Student: Which surface of the target does the binder cover? The target is a distant relative of homeotic protein bithoraxoid, from Methanocella: MAGAIEKLDKVLNDLRGSGDIKALAIVSRDGLLITSNMPGDVHAETFAIMAATMLGAAETATLEMNQGVPDRLIVETDESKLVIMGAGERAMLVLIAGSRAGLGSIIVEMDNAIAKIRDILSENKK

The starting binder is this nanobody: DVQLQASGGGSVQAGGSLRLSCVASQNISDFVAMGWYRQVPGSQRERVALIMRLMTIYAGSVEGRFTISRDNAKNSIYLQMNNLKPEDSAVYYCRALYRKGYWGQGTQVTVSS

Co-folded model of the target and the binder:
């Protein structure tokens, strides 16, 4: 059944519609792009590697400091907000929002999407 | 809880080599990172090498001489230590970073001049 990517695409499409969201990706923790929702961008695979590297480094830093696993990584520039959240032990959700976007509502929507992503990925482990 | 079993320490003359091993009690492919740290009496533990999914980091003092590696099938990491120097003498600890940090028991490395 090749429907897992289609279900994940729908999750990203629904999330995209919830605000000022410029780009979305589901990425494995090994840096492989699982799927994305990006505006005509040819750099999604490189971005996936960089996102996985950033989350891994952040997790390492907080665990080294005995501060546990981070809930999320947030990077803010004048142009955008990058939010990375783990989606189980093998994947992550990556989101780029406009610079004026409300982080609180974005995080809530990402949590909802992550629950769906985890369900989809666990259904297709068979 | 993750349990870590380090081995491979011993005595060697300067210029020699040793290989440390660390076996985890569970699947290390899900860990955020694993690494080797060392401590001399009266000092804090220092990071020697750390292996993550996409990156490896070495202390400057060991770069080029030590190599960390991971074997997921054996739930193990290794530290190949070449061209050993007396200042490498320390107790070496394996560490796993998963949902929190876990330490193994130390293994003594002694390098005589």
């Amino acid at each position: 059944m090749a429907g897992a990517i289609e279900k994940l695409d729908k999750v990203l499409n629904d999330l995209r519609g919830s605000g000022d969201i410029k780009a979305l990706a589901i990425v494995s923790r090994d840096g492989l792009l699982i799927t994305s929702n990006m505006p005509g961008d040819v750099h999604a695979e490189t971005f996936a590697i960089m996102a996985a590297t950033m989350l891994g480094a952040a997790e390492t830093a907080t665990l080294e400091m005995n501060q546990g696993v981070p809930d999320r990584l947030i990077v803010e520039t004048d142009e955008s907000k990058l939010v990375i959240m783990g989606a189980g032990e093998r994947a992550m959700l990556v989101l780029i929002a406009g610079s004026r976007a409300g982080l609180g509502s974005i995080i809530v929507e990402m949590d909802n999407a992550i629950a769906k992503i985890r369900d989809i990925l666990s259904e297709n482990k068979k | 809880d993750v349990q870590l079993q380090a081995s491979g320490g011993g005595s060697v003359q300067a210029g020699g080599s040793l290989r440390l091993s660390c076996v985890a009690s569970q699947n290390i492919s899900d860990f955020v990172a694993m690494g080797w740290y060392r401590q001399v009496p009266g000092s804090q533990r220092e990071r020697v090498a750390l292996i993550m999914r996409l990156m490896t980091i070495y202390a400057g003092s060991v770069e080029g001489r030590f190599t960390i590696s991971r074997d997921n099938a054996k739930n193990s990491i290794y530290l190949q230590m070449n061209n050993l120097k007396p200042e490498d003498s320390a107790v070496y600890y394996c560490r796993a970073l998963y949902r929190k940090g876990y330490w193994g028991q130390g293994t003594q490395v002694t390098v005589s001049s």

Tutor: It covers a helical face running from Ala52 to Glu64, plus loops bearing the target's Arg29, Asp30 and Glu89. Numbering runs sequentially along each chain, with no antibody scheme. Every structure and outcome here reflects a prediction model's view of the interface rather than a laboratory measurement.

Student: Does binding to the target get worse or better with the R53S mutant?

Tutor: Worse, the prediction says, so Arg53 stays. This CDR2 arginine lies against target Arg29 and forms a salt bridge with target Asp30. The short, neutral serine manages only a hydrogen bond to that aspartate. Binder Met55 also leaves target Thr53, and binder Arg95 loses its bridge to target Glu64.

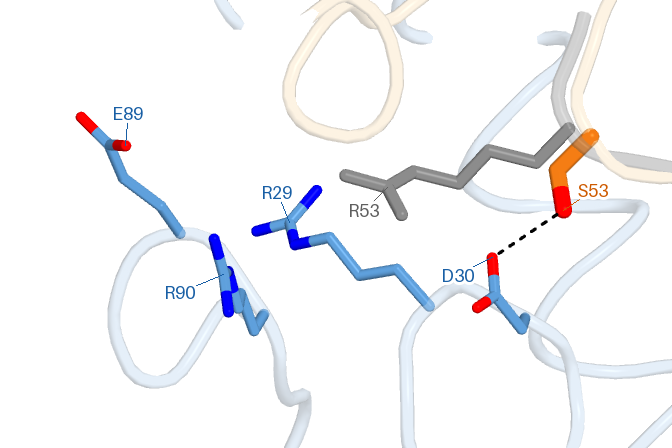
R53S, with the old side chain in gray, the new one in orange, and target Arg29, Asp30, Glu89 and Arg90 in blue. Throughout, dashed lines are the polar contacts of just the one model drawn; the text counts only contacts that most of the models share.

Student: Is binding diminished in the R99K mutant?

Tutor: No, it is predicted to be undiminished. Arg99 in CDR3 pairs with target Glu89, whereas lysine only grazes that residue, Leu63 and Val69. Keeping a positive charge nearby may be enough. The parent sequence retains arginine.

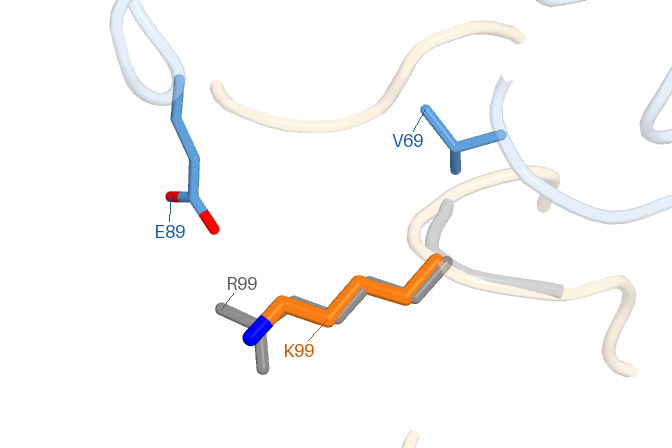
R99K beside target Val69 and Glu89.

Student: What consequence does K100E have for binding?

Tutor: Predicted binding becomes stronger, and K100E joins the parent sequence. Both side chains at this CDR3 position merely brush target Leu63, while binder Arg95 loses its salt bridge to target Glu64 and binder Leu97 its packing there. The contacts don't explain the gain.

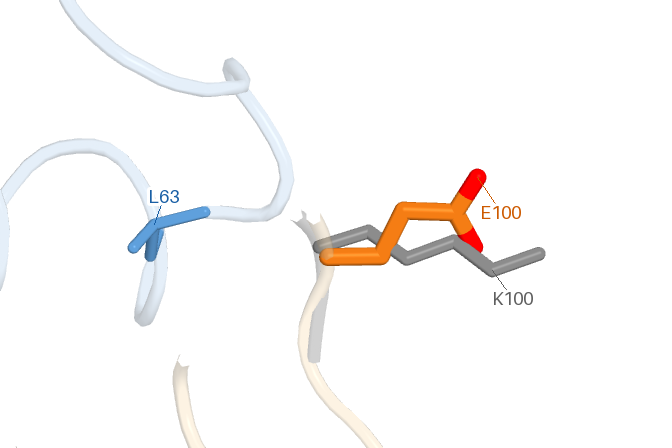
K100E beside target Leu63.

Student: True or false: with Glu100 in place, the R99K mutant and the parent sequence bind about equally?

Tutor: True, about equally in the model. Here lysine forms the same salt bridge to target Glu89 as arginine, so either positive group seems to serve. Arg99 stays.

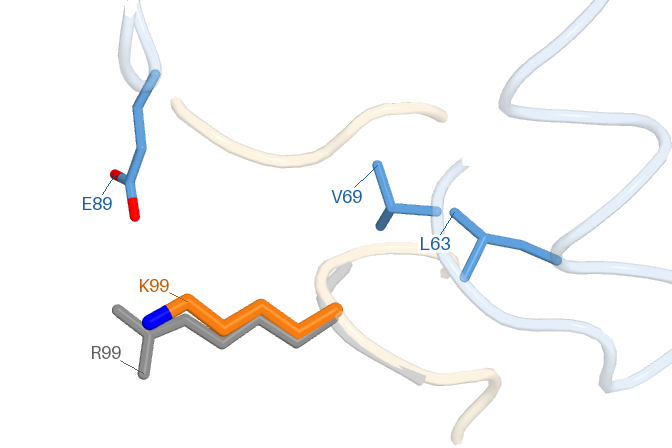
R99K with target Leu63, Val69 and Glu89.

Student: Does L54I raise, lower or preserve binding?

Tutor: It lowers predicted binding and is dropped. Leu54 in CDR2 rests against target Asp30 and Ala52, and isoleucine keeps both while adding Thr53. No lost contact explains the result, though branching nearer the backbone may fit this spot less comfortably.

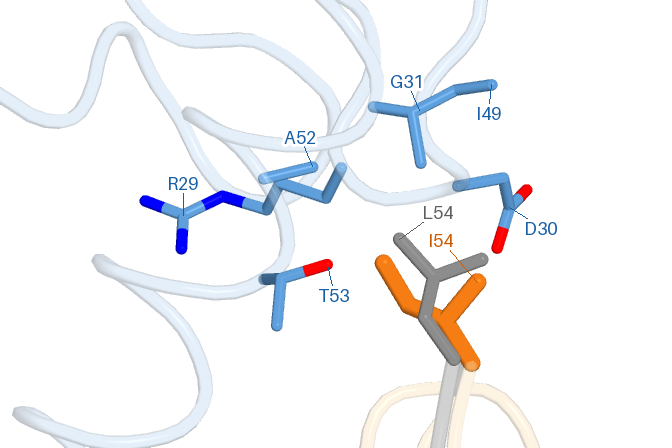
L54I among target residues including Asp30, Ala52 and Thr53.

Student: Were the binder to carry R95M, how would it fare relative to the parent sequence?

Tutor: Likely far worse, so Arg95 remains. In the parent sequence this CDR3 residue hydrogen-bonds to target Asn66. Methionine lacks arginine's charge and hydrogen-bond donors, which may matter beside such a polar patch. The model cannot place the mutant reliably, so its contacts are unknown.

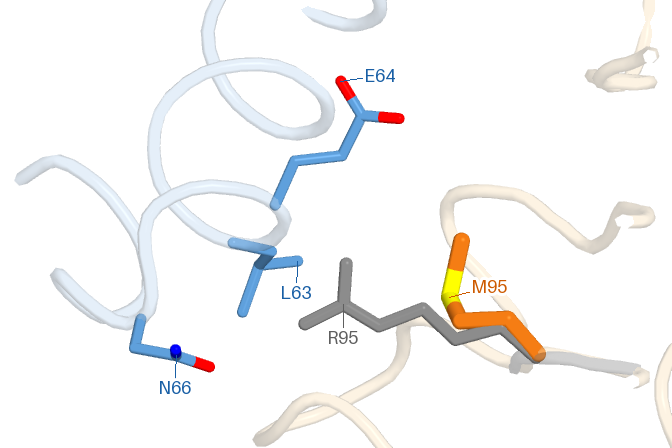
R95M laid onto the parent sequence's pose, with target Leu63, Glu64 and Asn66.

Student: Can you tell me whether binding gets worse or better with L50F?

Tutor: Far worse, as predicted, and Leu50 is kept. This CDR2 leucine only skims target Thr60 and Glu64. Phenylalanine presses against Glu64, whose salt bridge switches from the binder's framework Arg47 to its Arg95, and Arg95 loses its hydrogen bond to target Asn66. The bulky ring probably upsets a favorable polar network.

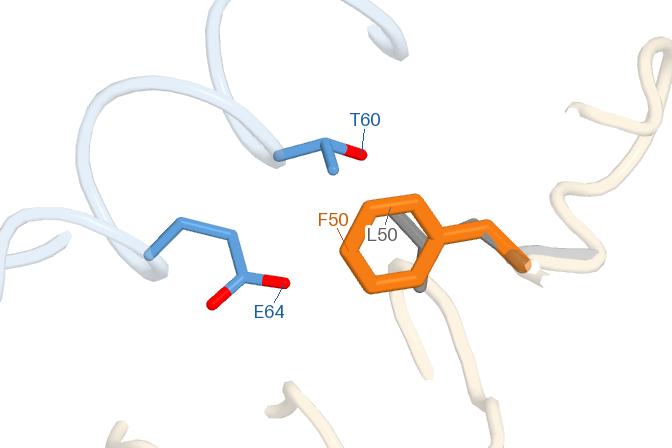
L50F beside target Thr60 and Glu64.

Student: Is binding diminished in the L97V mutant?

Tutor: Yes, modelled binding is diminished, so leucine stays. Leu97 in CDR3 sits on target Thr60 and Leu63. With valine, the binder docks differently, and this position meets target Thr46 and Ile49 instead. Leucine's longer reach may help hold the original arrangement.

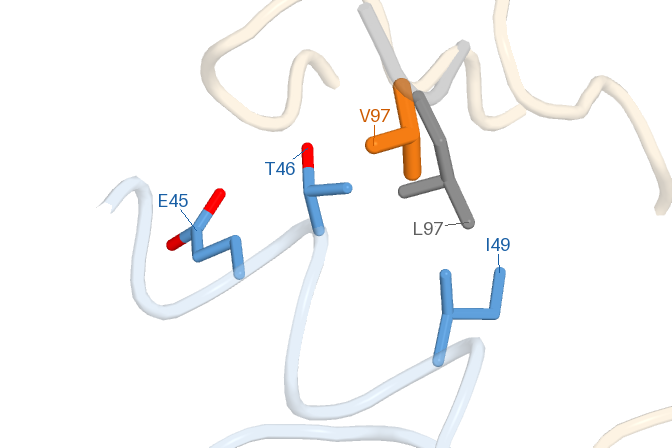
L97V with the old binder laid onto the new pose, near target Glu45, Thr46 and Ile49.

Student: What does Y98S do to binding?

Tutor: Binding is expected to become weaker, and the mutation is left out. Tyr98 in CDR3 both leans on target Glu89 and hydrogen-bonds to it. Serine does neither, making only faint contact with target Leu63 and Val69, and binder Arg99 loses its bridge to Glu89. New packing between binder Asp30 and target Arg90 apparently cannot compensate.

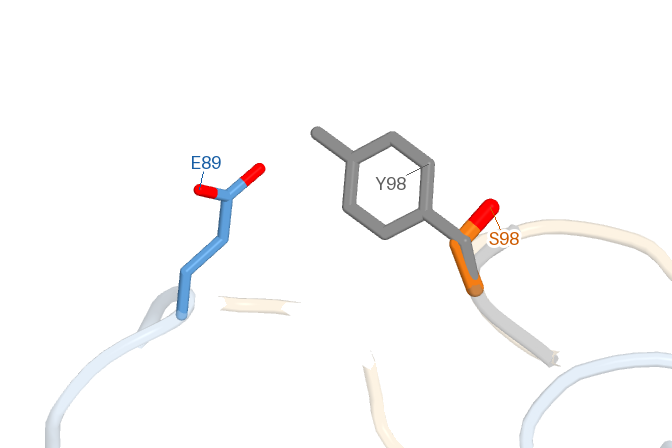
Y98S beside target Glu89.

Student: Suppose I claim that the V32Y mutant and the parent sequence bind about equally. True or false?

Tutor: False; the mutant is predicted to bind worse. Val32 in CDR1 nestles against target Glu59, Thr60 and Leu63. Tyrosine trades Thr60 for Val69, while binder Leu97 regains contact with target Glu64. The compact valine probably fits the helix better, and it stays.

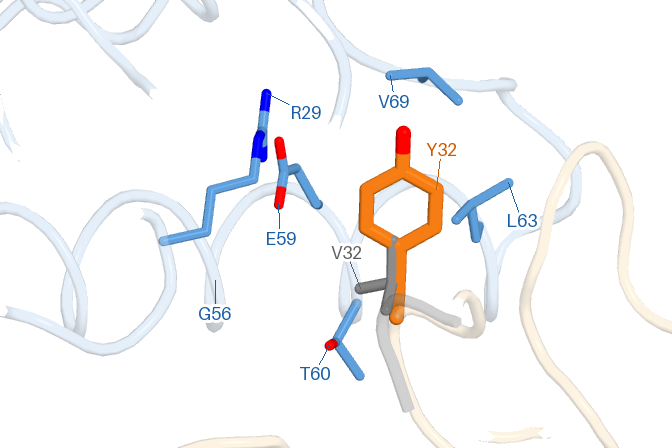
V32Y among target residues including Glu59, Thr60, Leu63 and Val69.

Student: Tell me whether Y98F raises, lowers or preserves binding.

Tutor: It preserves computed binding. Phenylalanine gives up the hydrogen bond to target Glu89 but still lies against it, and binder Arg53 gains a hydrogen bond to that glutamate's backbone. Alongside the serine result, this suggests that the ring matters more than the hydroxyl. The parent sequence keeps tyrosine.

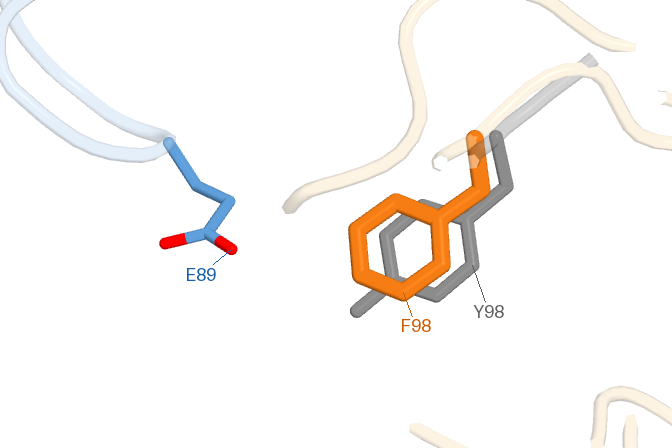
Y98F beside target Glu89.

Student: How would a binder carrying R53V fare against the parent sequence?

Tutor: Likely worse, so it is set aside. Valine touches target Asp30 but cannot form a salt bridge, and the contact with target Arg29 disappears. Binder Leu54 picks up target Thr53, while binder Tyr98 stops packing against target Glu89. With both serine and valine falling short, arginine's length and charge seem useful here.

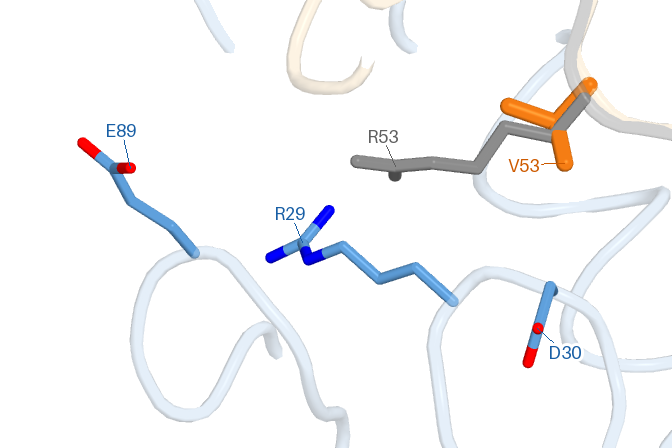
R53V with target Arg29, Asp30 and Glu89.

Student: Does binding get worse or better with G101S?

Tutor: Better, according to the prediction, and G101S joins K100E in the parent sequence. Gly101 in CDR3 has no consistent contact with the target, and serine only lightly touches target Leu63 and Asn66. Such faint contacts explain little, though replacing a flexible glycine might steady the loop.

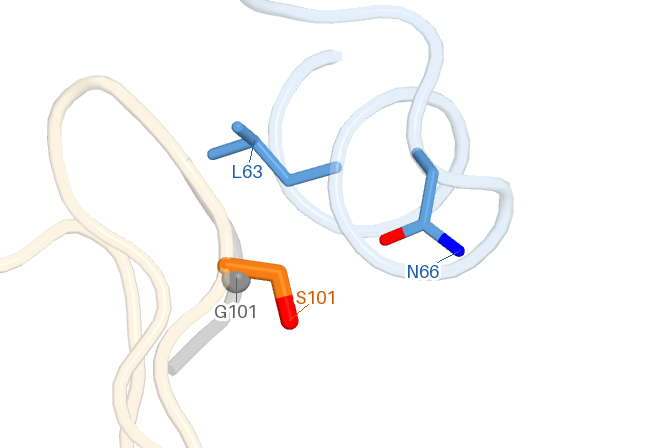
G101S beside target Leu63 and Asn66.

Student: Is binding diminished in the Y98D mutant?

Tutor: Yes, it is predicted to be diminished, and Tyr98 remains. Aspartate loses both the packing and the hydrogen bond with target Glu89, and just brushes target Leu63 and Val69. Like serine it lacks a ring, and its negative charge may also be unwelcome near the glutamate.

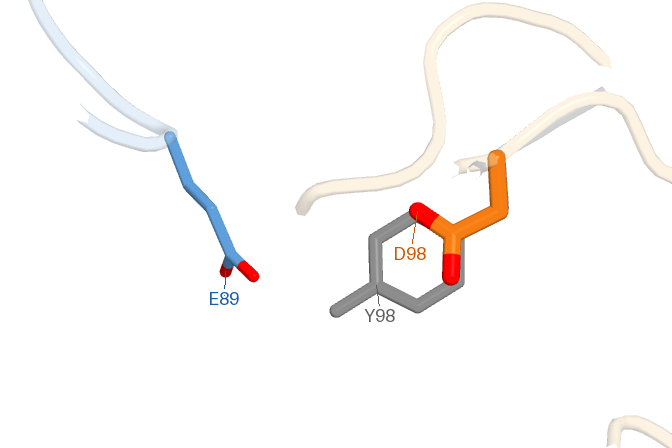
Y98D beside target Glu89.

Student: What consequence does S101K have?

Tutor: Modelled binding becomes much weaker, so Ser101 stays. Lysine hydrogen-bonds to target Asn66, which serine only grazes, but binder Arg47 loses its salt bridge to target Glu64. Binder Arg95 takes over that bridge, giving up its packing against Glu64 and its hydrogen bond to that residue's backbone. Binder Arg53 also settles against target Asp30, with its charge close to the similarly charged target Arg29. The change of partners at Glu64 echoes L50F and may be the main cost.

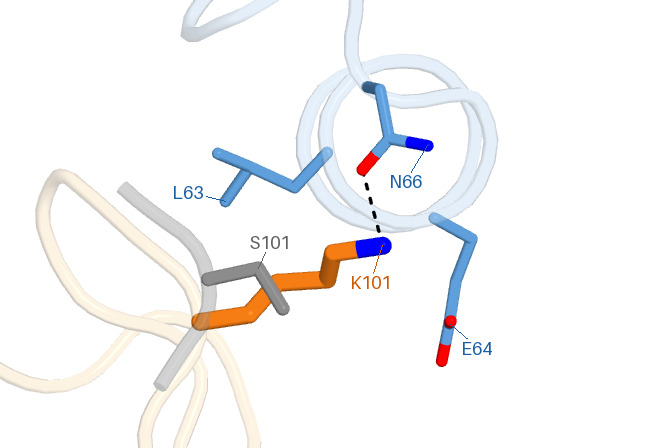
S101K with target Leu63, Glu64 and Asn66.

Student: True or false: with both Glu100 and Ser101 present, R99K binds about as well as the parent sequence?

Tutor: True, the prediction puts them about level. Lysine again takes over arginine's salt bridge to target Glu89, consistent with charge mattering more than shape here. Arg99 is retained.

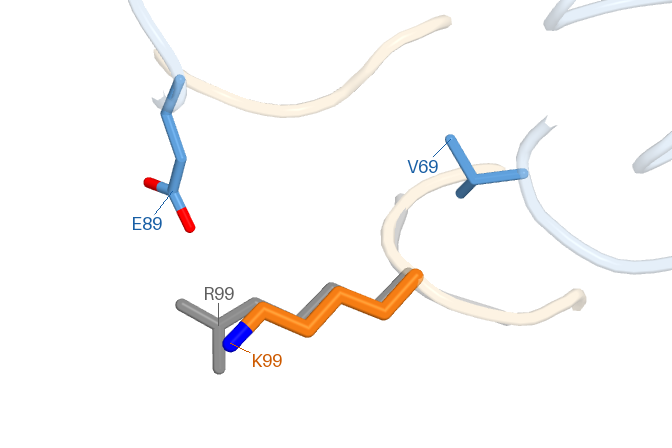
R99K near target Val69 and Glu89.

Student: Which design comes out best overall?

Tutor: The K100E/G101S nanobody. It is predicted to bind far better than the starting design, with moderate confidence in the modelled interface. Its sequence is: DVQLQASGGGSVQAGGSLRLSCVASQNISDFVAMGWYRQVPGSQRERVALIMRLMTIYAGSVEGRFTISRDNAKNSIYLQMNNLKPEDSAVYYCRALYRESYWGQGTQVTVSS

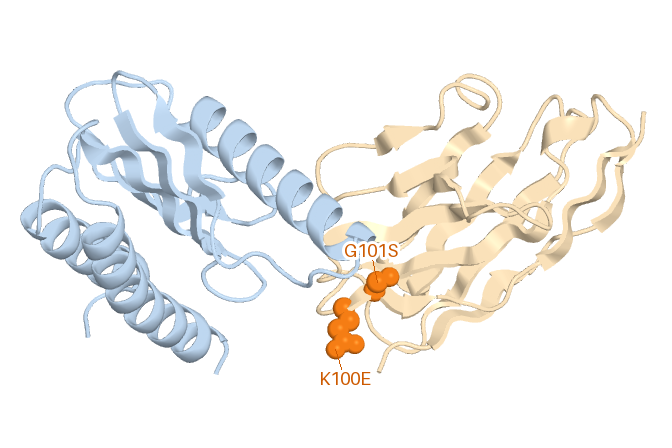
The whole complex, with the target in pale blue, the binder in pale orange and the K100E/G101S side chains as orange spheres.

Student: What does this target want from a binder, then?

Tutor: Against the helix around target Thr60 and Leu63, the predictions favor closely fitted aliphatic side chains: a compact Val32 and a longer Leu97. Toward the target's loops, they favor a long, positive Arg53 beside Leu54, an aromatic ring at binder position 98, and arginine or lysine at 99. Target Glu64 is best served by the framework's Tyr37 and Arg47, with binder Arg95 bonding to its backbone and to target Asn66. At the edge of the interface, Glu100 and Ser101 are preferred despite making little contact.

The predictions disfavor shortening binder residues 53 or 97, putting isoleucine at 54 or methionine at 95, removing the ring at 98, and adding bulk at 32, 50 or 101. An extra contact seems a poor trade when it comes with losing the bridge between binder Arg47 and target Glu64.